Biochemist: What is the target, and where does the binder sit?

Structural biologist: It is a sortilin N-terminal domain-containing protein from candidate-phyla bacteria, possibly just one domain of it. The site is a largely nonpolar patch of strands and adjoining loops, which a 68-residue minibinder covers with its first and third helices.

Biochemist: The target sequence is: MGGLPTKRTVNGFAVSPADPRTMYVAMRDGLFKSTDAGESWKPAGKGLRNLAAVAVNPRRPSEVYVATADGVIFRSTDGGTTWERQK

The starting binder is: PSPDELELALAVVELMIVAGSKSSKKTKRKALEKLRRLLEKYKDTVSPMIYASAAGTFNALEKFLESQ

Co-folded model of the target and the binder:
């Protein structure tokens, strides 16, 4: 179960098309990433909160997008390590 | 990933890119409707996990765009 906030809604979910063991969940508490097919999860973005969606670019699997519930979009180009707000 | 799964995933990313841009509301809704069409088209041919992810993204962004 490891690493996700207990009893919190998963608002968004994505699987990396390059590696199905790599997964992301978007939650109110932030973004979480697994590299073991969901057996354990680690935070994947400092300061990301109130997330409603996550998506991975299948042509560029290190390119990940998240959306907050109020419509703010962030992009990572390094697999979720660093994030840039999109305008 | 299958060709159907790739097309669906690309449409999700296109919607995220457009939603985060200065594109018109019409352009954003066009990307949203494209994703709606592909969700219906591929409902039975893509993995349930990939489908659920795309559908969740659609629902979240539809809700946001409707609130504007």
């Amino acid at each position: 179960m490891g690493g996700l906030p207990t009893k919190r809604t998963v608002n968004g979910f994505a699987v990396s098309p390059a590696d199905p063991r790599t997964m992301y969940v978007a939650m109110r508490d932030g973004l979480f990433k697994s590299t073991d097919a969901g057996e354990s999860w680690k935070p994947a973005g400092k300061g990301l909160r109130n997330l409603a969606a996550v998506a991975v670019n299948p042509r560029r699997p290190s390119e990940v997008y998240v959306a907050t519930a109020d419509g703010v979009i962030f992009r990572s180009t390094d697999g979720g390590t660093t994030w840039e707000r999109q305008k | 990933p299958s060709p159907d799964e790739l097309e669906l995933a690309l449409a999700v990313v296109e919607l995220m890119i457009v939603a985060g841009s200065k594109s018109s509301k019409k352009t954003k809704r066009k990307a949203l409707e494209k994703l709606r069409r592909l969700l219906e088209k591929y409902k039975d041919t893509v993995s349930p996990m990939i489908y659920a992810s795309a559908a969740g993204t659609f629902n979240a962004l539809e809700k946001f765009l409707e609130s504007q």

How are the designs compared?

Structural biologist: Each is ranked against its parent, the best design so far. All structures and outcomes are computed from predictions of the interface, not measured.

Biochemist: What does Met16→Ile + Ala60→Phe do to the binder?

Structural biologist: The design ranks lower. Met16, on helix 1, lies across target Ala53, Tyr65, Val66 and Ala67, whereas isoleucine reaches only Ile73. Phe60, on helix 3, keeps target Ala52 and adds Ala69, but binder Gly20 loses its backbone hydrogen bond to target Lys87. Either mutation could be responsible.

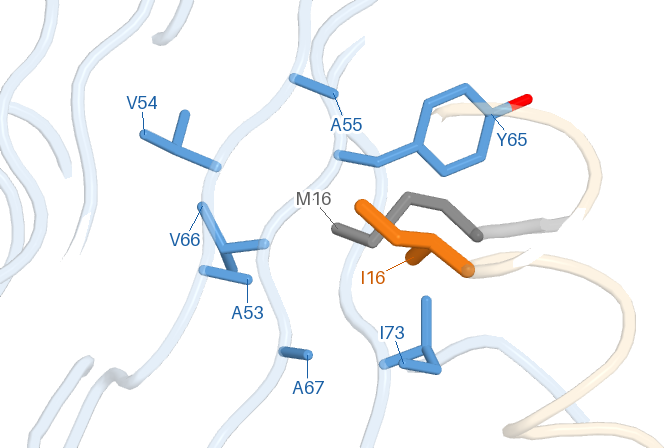
Binder mutation Met16→Ile, with the old side chain gray, the new one orange, and target residues including Ala53, Tyr65 and Ile73 blue. In every panel, a dashed line is a polar contact in that particular model; a bond that most other predictions lack is treated as absent in the text.

Biochemist: And Ala9→Phe?

Structural biologist: It ranks far lower. Ala9, on helix 1, only grazes target Pro58, and with phenylalanine the binder has no reliable placement. Perhaps the ring lacks room there.

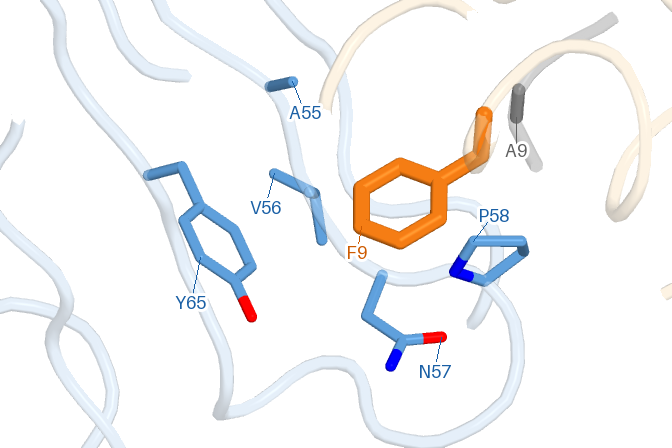
Ala9→Phe beside target Asn57, Pro58 and Tyr65.

Biochemist: How does Met16→Leu + Ser53→Ala fare?

Structural biologist: This pair ranks much lower, with no dependable binding mode. Ser53, on helix 3, rests against target Phe13 and hydrogen-bonds to its backbone. Alanine lacks the hydroxyl, and branched leucine may fit the strands less well than methionine, but those effects cannot be separated.

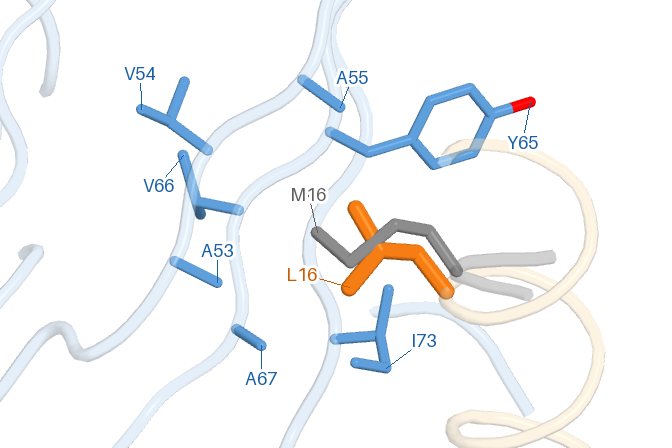
Met16→Leu with target Ala53, Tyr65, Val66 and Ala67.

Biochemist: What about Val13→Asn + Ala19→Gln?

Structural biologist: It also ranks far lower, and its placement is uncertain. In the parent's first helix, Val13 touches target Asn57 and Tyr65, while Ala19 meets target Ile73. Burying polar amides there without hydrogen-bond partners could be costly.

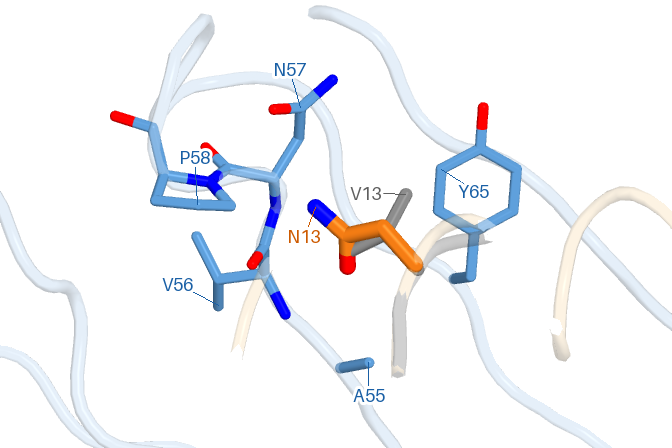
Val13→Asn, overlaid on the parent's pose, near target Asn57, Pro58 and Tyr65.

Biochemist: Where does Ile17→Lys + Gly20→Glu land?

Structural biologist: Far lower in the ranking, without a trustworthy complex to inspect. Binder Ile17 originally leans on target Tyr65, and Gly20 bonds to the backbone of target Lys87. Long, charged side chains may disrupt that close approach.

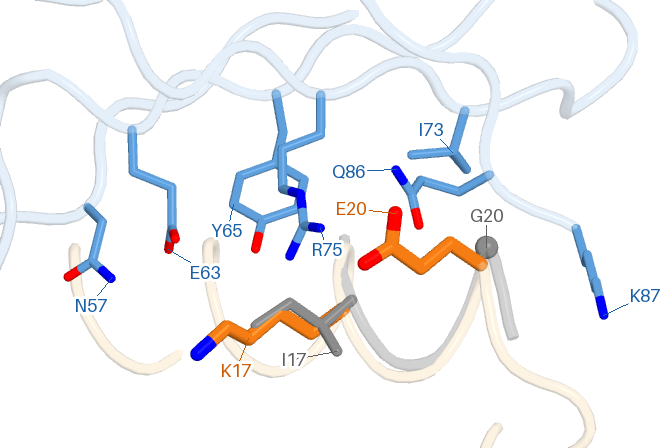
Ile17→Lys + Gly20→Glu among target Tyr65, Ile73, Gln86 and Lys87.

Biochemist: And Met16→Val + Ala19→Gln?

Structural biologist: The design ranks much lower, and the prediction settles on no convincing position. Valine shortens the side chain lying across the target strands, while glutamine brings a polar group toward target Ile73. Either could spoil the fit.

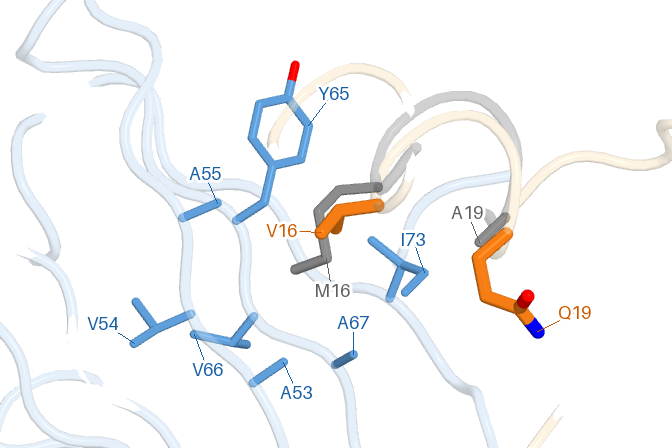
Met16→Val + Ala19→Gln with target Ala53, Tyr65 and Ile73.

Biochemist: What happens with Leu10→Glu?

Structural biologist: It ranks far higher and replaces the starting binder as the parent. Leu10, on helix 1, lies against the target loop at Pro58 and Arg59. Glutamate retains both contacts and adds a salt bridge to Arg59. Pairing opposite charges is the likely source of the gain in this background.

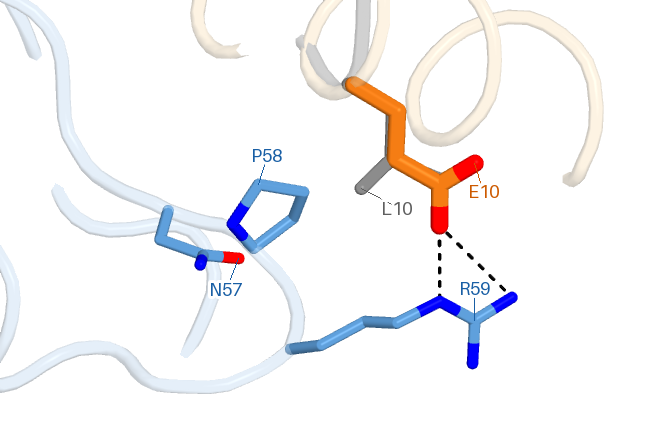
Leu10→Glu beside target Asn57, Pro58 and Arg59.

Biochemist: How about Met16→Phe + Leu61→Ile?

Structural biologist: This ranks higher, and both mutations carry forward. Phe16 keeps methionine's contacts in the parent, target Ala53, Ala55, Tyr65, Val66 and Ala67, and adds Val54 and Ile73. A broad ring plausibly suits a surface rich in small alanines. Binder Leu61 only brushes target Ala67 and Ile61 has no persistent contact, so the contacts point toward Phe16, though its effect is not isolated.

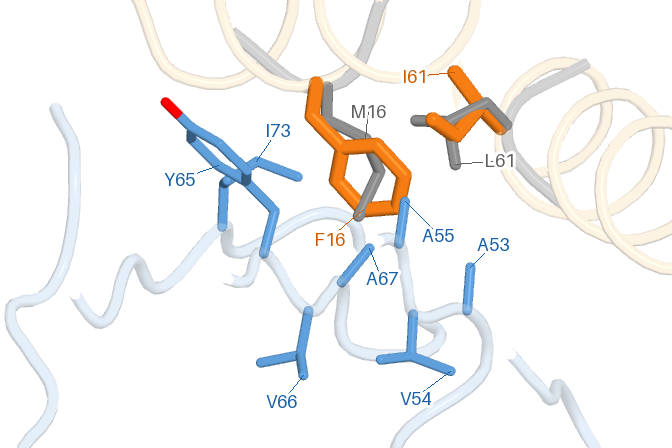
Met16→Phe + Leu61→Ile with target Ala53 to Ala55, Tyr65 to Ala67, and Ile73.

Biochemist: What does Val13→Glu + Gly20→Gln give?

Structural biologist: A design that ranks far lower. The binder shifts, and Glu13 trades valine's contacts with target Asn57 and Tyr65 for Pro58. Gln20 reaches target Tyr65, Ile73 and Gln86, but the backbone bond to target Lys87 disappears, as does the salt bridge to target Arg59. New contacts, including a hydrogen bond from binder Lys63 to target Ala69, apparently do not compensate.

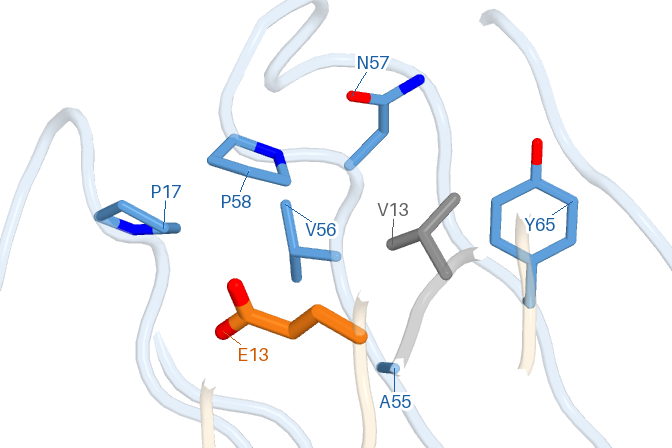
Val13→Glu near target Asn57, Pro58 and Tyr65.

Biochemist: And Ala19→Val + Phe64→Ile?

Structural biologist: The pair ranks higher and becomes the parent. Val19 still meets target Ile73, offering more nonpolar surface. On helix 3, Ile64 keeps target Gly71 and exchanges Asp70 for Ala69, arguably a better partner for a hydrocarbon. Either might help, even though binder Thr57 stops packing against target Ala53.

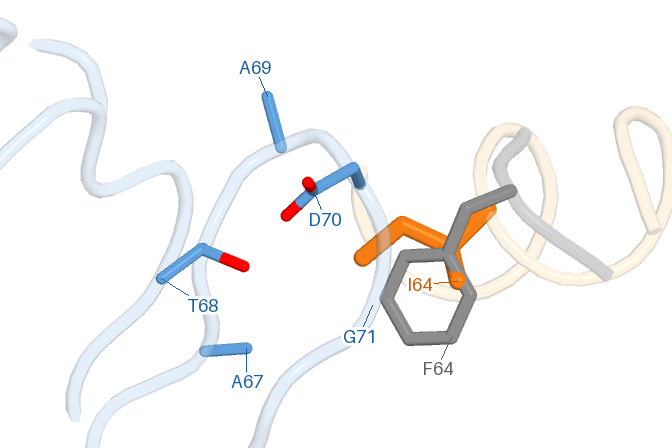
Phe64→Ile beside target Ala69, Asp70 and Gly71.

Biochemist: What about Leu6→Val + Ala9→Thr?

Structural biologist: It ranks about level, so the parent stays. Leu6 rests on target Pro58, which the shorter valine only skims. Thr9 keeps that same proline and adds target Pro17. This end of helix 1 may tolerate modest changes, or the effects may cancel.

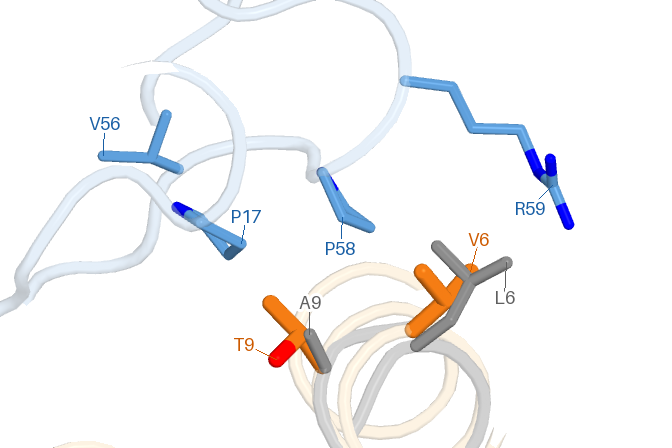
Leu6→Val + Ala9→Thr with target Pro17, Pro58 and Arg59.

Biochemist: How does Ala52→Ile + Thr57→Met compare?

Structural biologist: It ranks much lower. Binder Ala52 touches target Phe13, but Ile52 finds no lasting contact, and Met57, like threonine, only grazes the target. Binder Phe16 also loses target Ala67 and Ile73, suggesting that extra bulk on helix 3 disturbs how helix 1 sits.

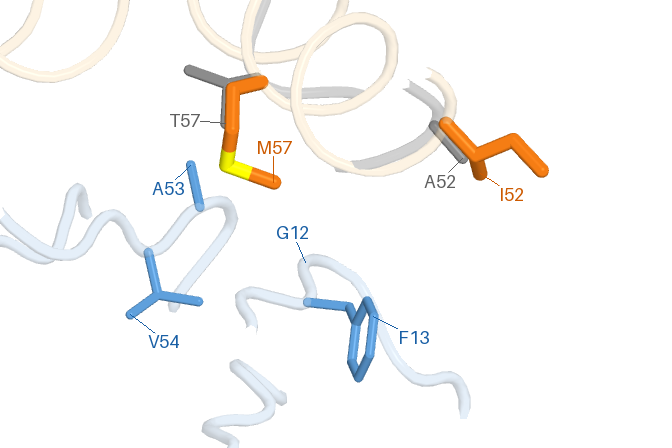
Ala52→Ile + Thr57→Met near target Phe13, Ala53 and Val54.

Biochemist: And Ala9→Thr + Glu10→Leu?

Structural biologist: The ranking is essentially unchanged, and the parent is kept. Both positions still touch target Pro58, and Leu10 meets target Arg59 without the salt bridge. Given glutamate's large earlier gain, the contacts do not explain this. The bridge may matter less after the intervening mutations, or Thr9 may offset its loss.

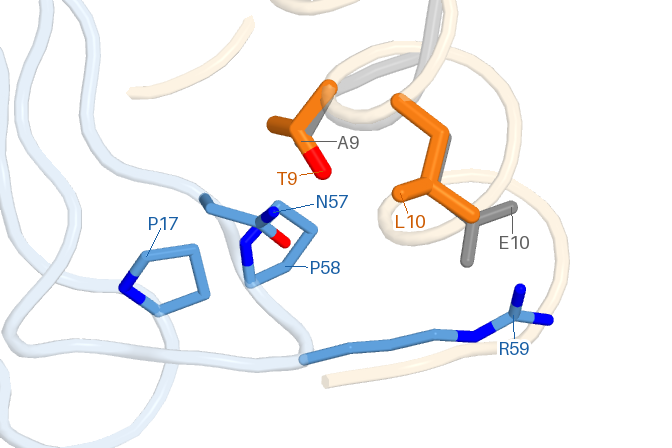
Ala9→Thr + Glu10→Leu beside target Pro17, Pro58 and Arg59.

Biochemist: What happens with Phe16→Ile + Ala52→Leu?

Structural biologist: That design ranks lower. Of phenylalanine's target partners, Ile16 retains only Tyr65 and Ile73, and Leu52 loses target Phe13. Along helix 1, Val13 leaves target Asn57, Val19 leaves target Ile73, and Gly20 no longer bonds to target Lys87. Both helices seem less well seated.

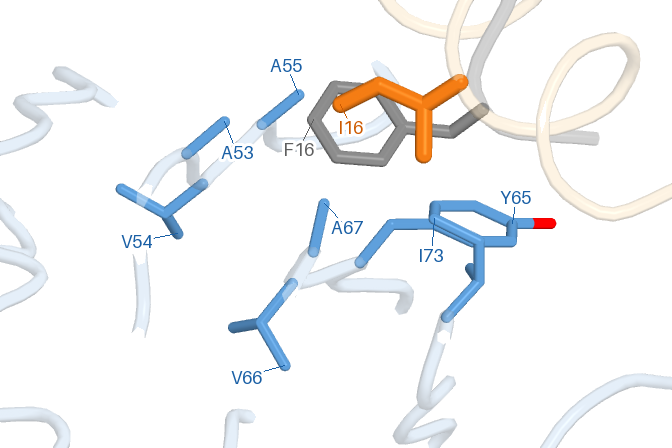
Phe16→Ile with target Ala53, Ala55, Tyr65 and Ile73.

Biochemist: How about Pro1→Met?

Structural biologist: It ranks about the same and is not adopted. Either residue at the binder's terminal loop touches target Pro17. Binder Glu10 loses its contact with target Pro58, with little apparent consequence.

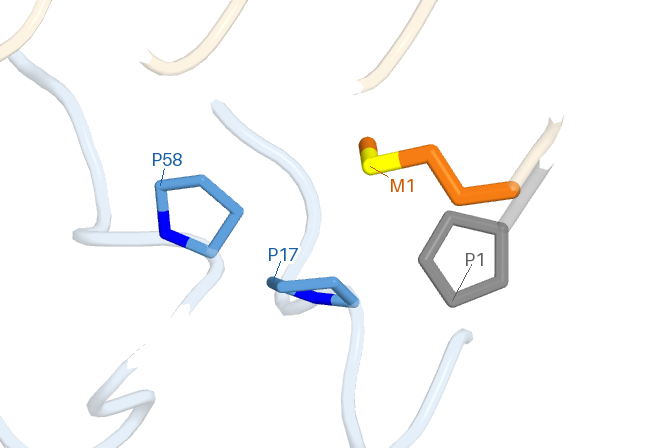
Pro1→Met near target Pro17 and Pro58.

Biochemist: And Val13→Leu + Phe16→Val?

Structural biologist: This ranks far lower. Leu13 preserves the contacts with target Asn57 and Tyr65, but Val16 reaches only target Ala55. Binder Val19 and Ala52 lose their packing, and Gly20 its backbone bond. Poorer coverage of the strands is a plausible cause, though Leu13 may contribute.

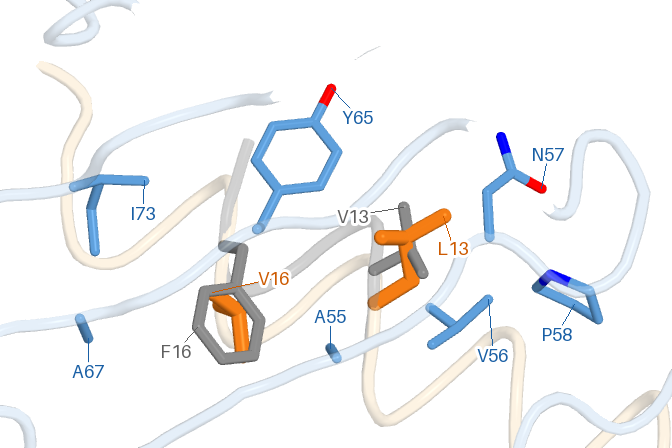
Val13→Leu + Phe16→Val among target Ala55, Asn57, Tyr65 and Ile73.

Biochemist: Which design is best overall?

Structural biologist: The one carrying Leu10→Glu + Met16→Phe + Ala19→Val + Leu61→Ile + Phe64→Ile. It ranks far higher than the start, and its interface is predicted with confidence.

Its sequence is: PSPDELELAEAVVELFIVVGSKSSKKTKRKALEKLRRLLEKYKDTVSPMIYASAAGTFNAIEKILESQ

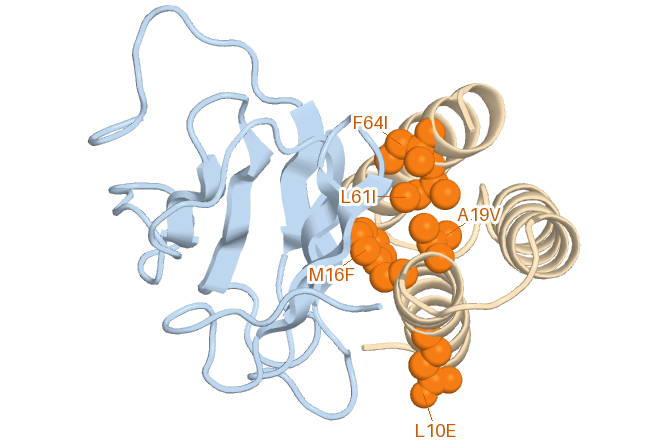
The whole final complex, with the target pale blue, the binder pale orange, and side chains that differ from the start as orange spheres.

Biochemist: So what does this target want from a binder?

Structural biologist: The predictions favor a broad hydrophobic side chain at binder position 16, with phenylalanine spanning the target strands around Ala53, Tyr65 and Ile73. Around it, they favor nonpolar binder residues Val13, Ile17 and Val19, plus Gly20 for a backbone bond to target Lys87. By the target's Pro58 loop, binder position 9 is best kept small, and Glu10 can pair with target Arg59, although that advantage seems to depend on context.

On helix 3, the favored design puts Met49, a small Ala52 and a hydrogen-bonding Ser53 against target Phe13, with Ile64 beside target Ala69 and Gly71.

The predictions disfavor phenylalanine at binder position 9, and designs with isoleucine, leucine or valine at 16, polar or charged replacements at 13, 17, 19 and 20, or extra bulk at 52. Apart from the first, those warnings come from paired mutations, so they apply more firmly to the combinations than to any single residue.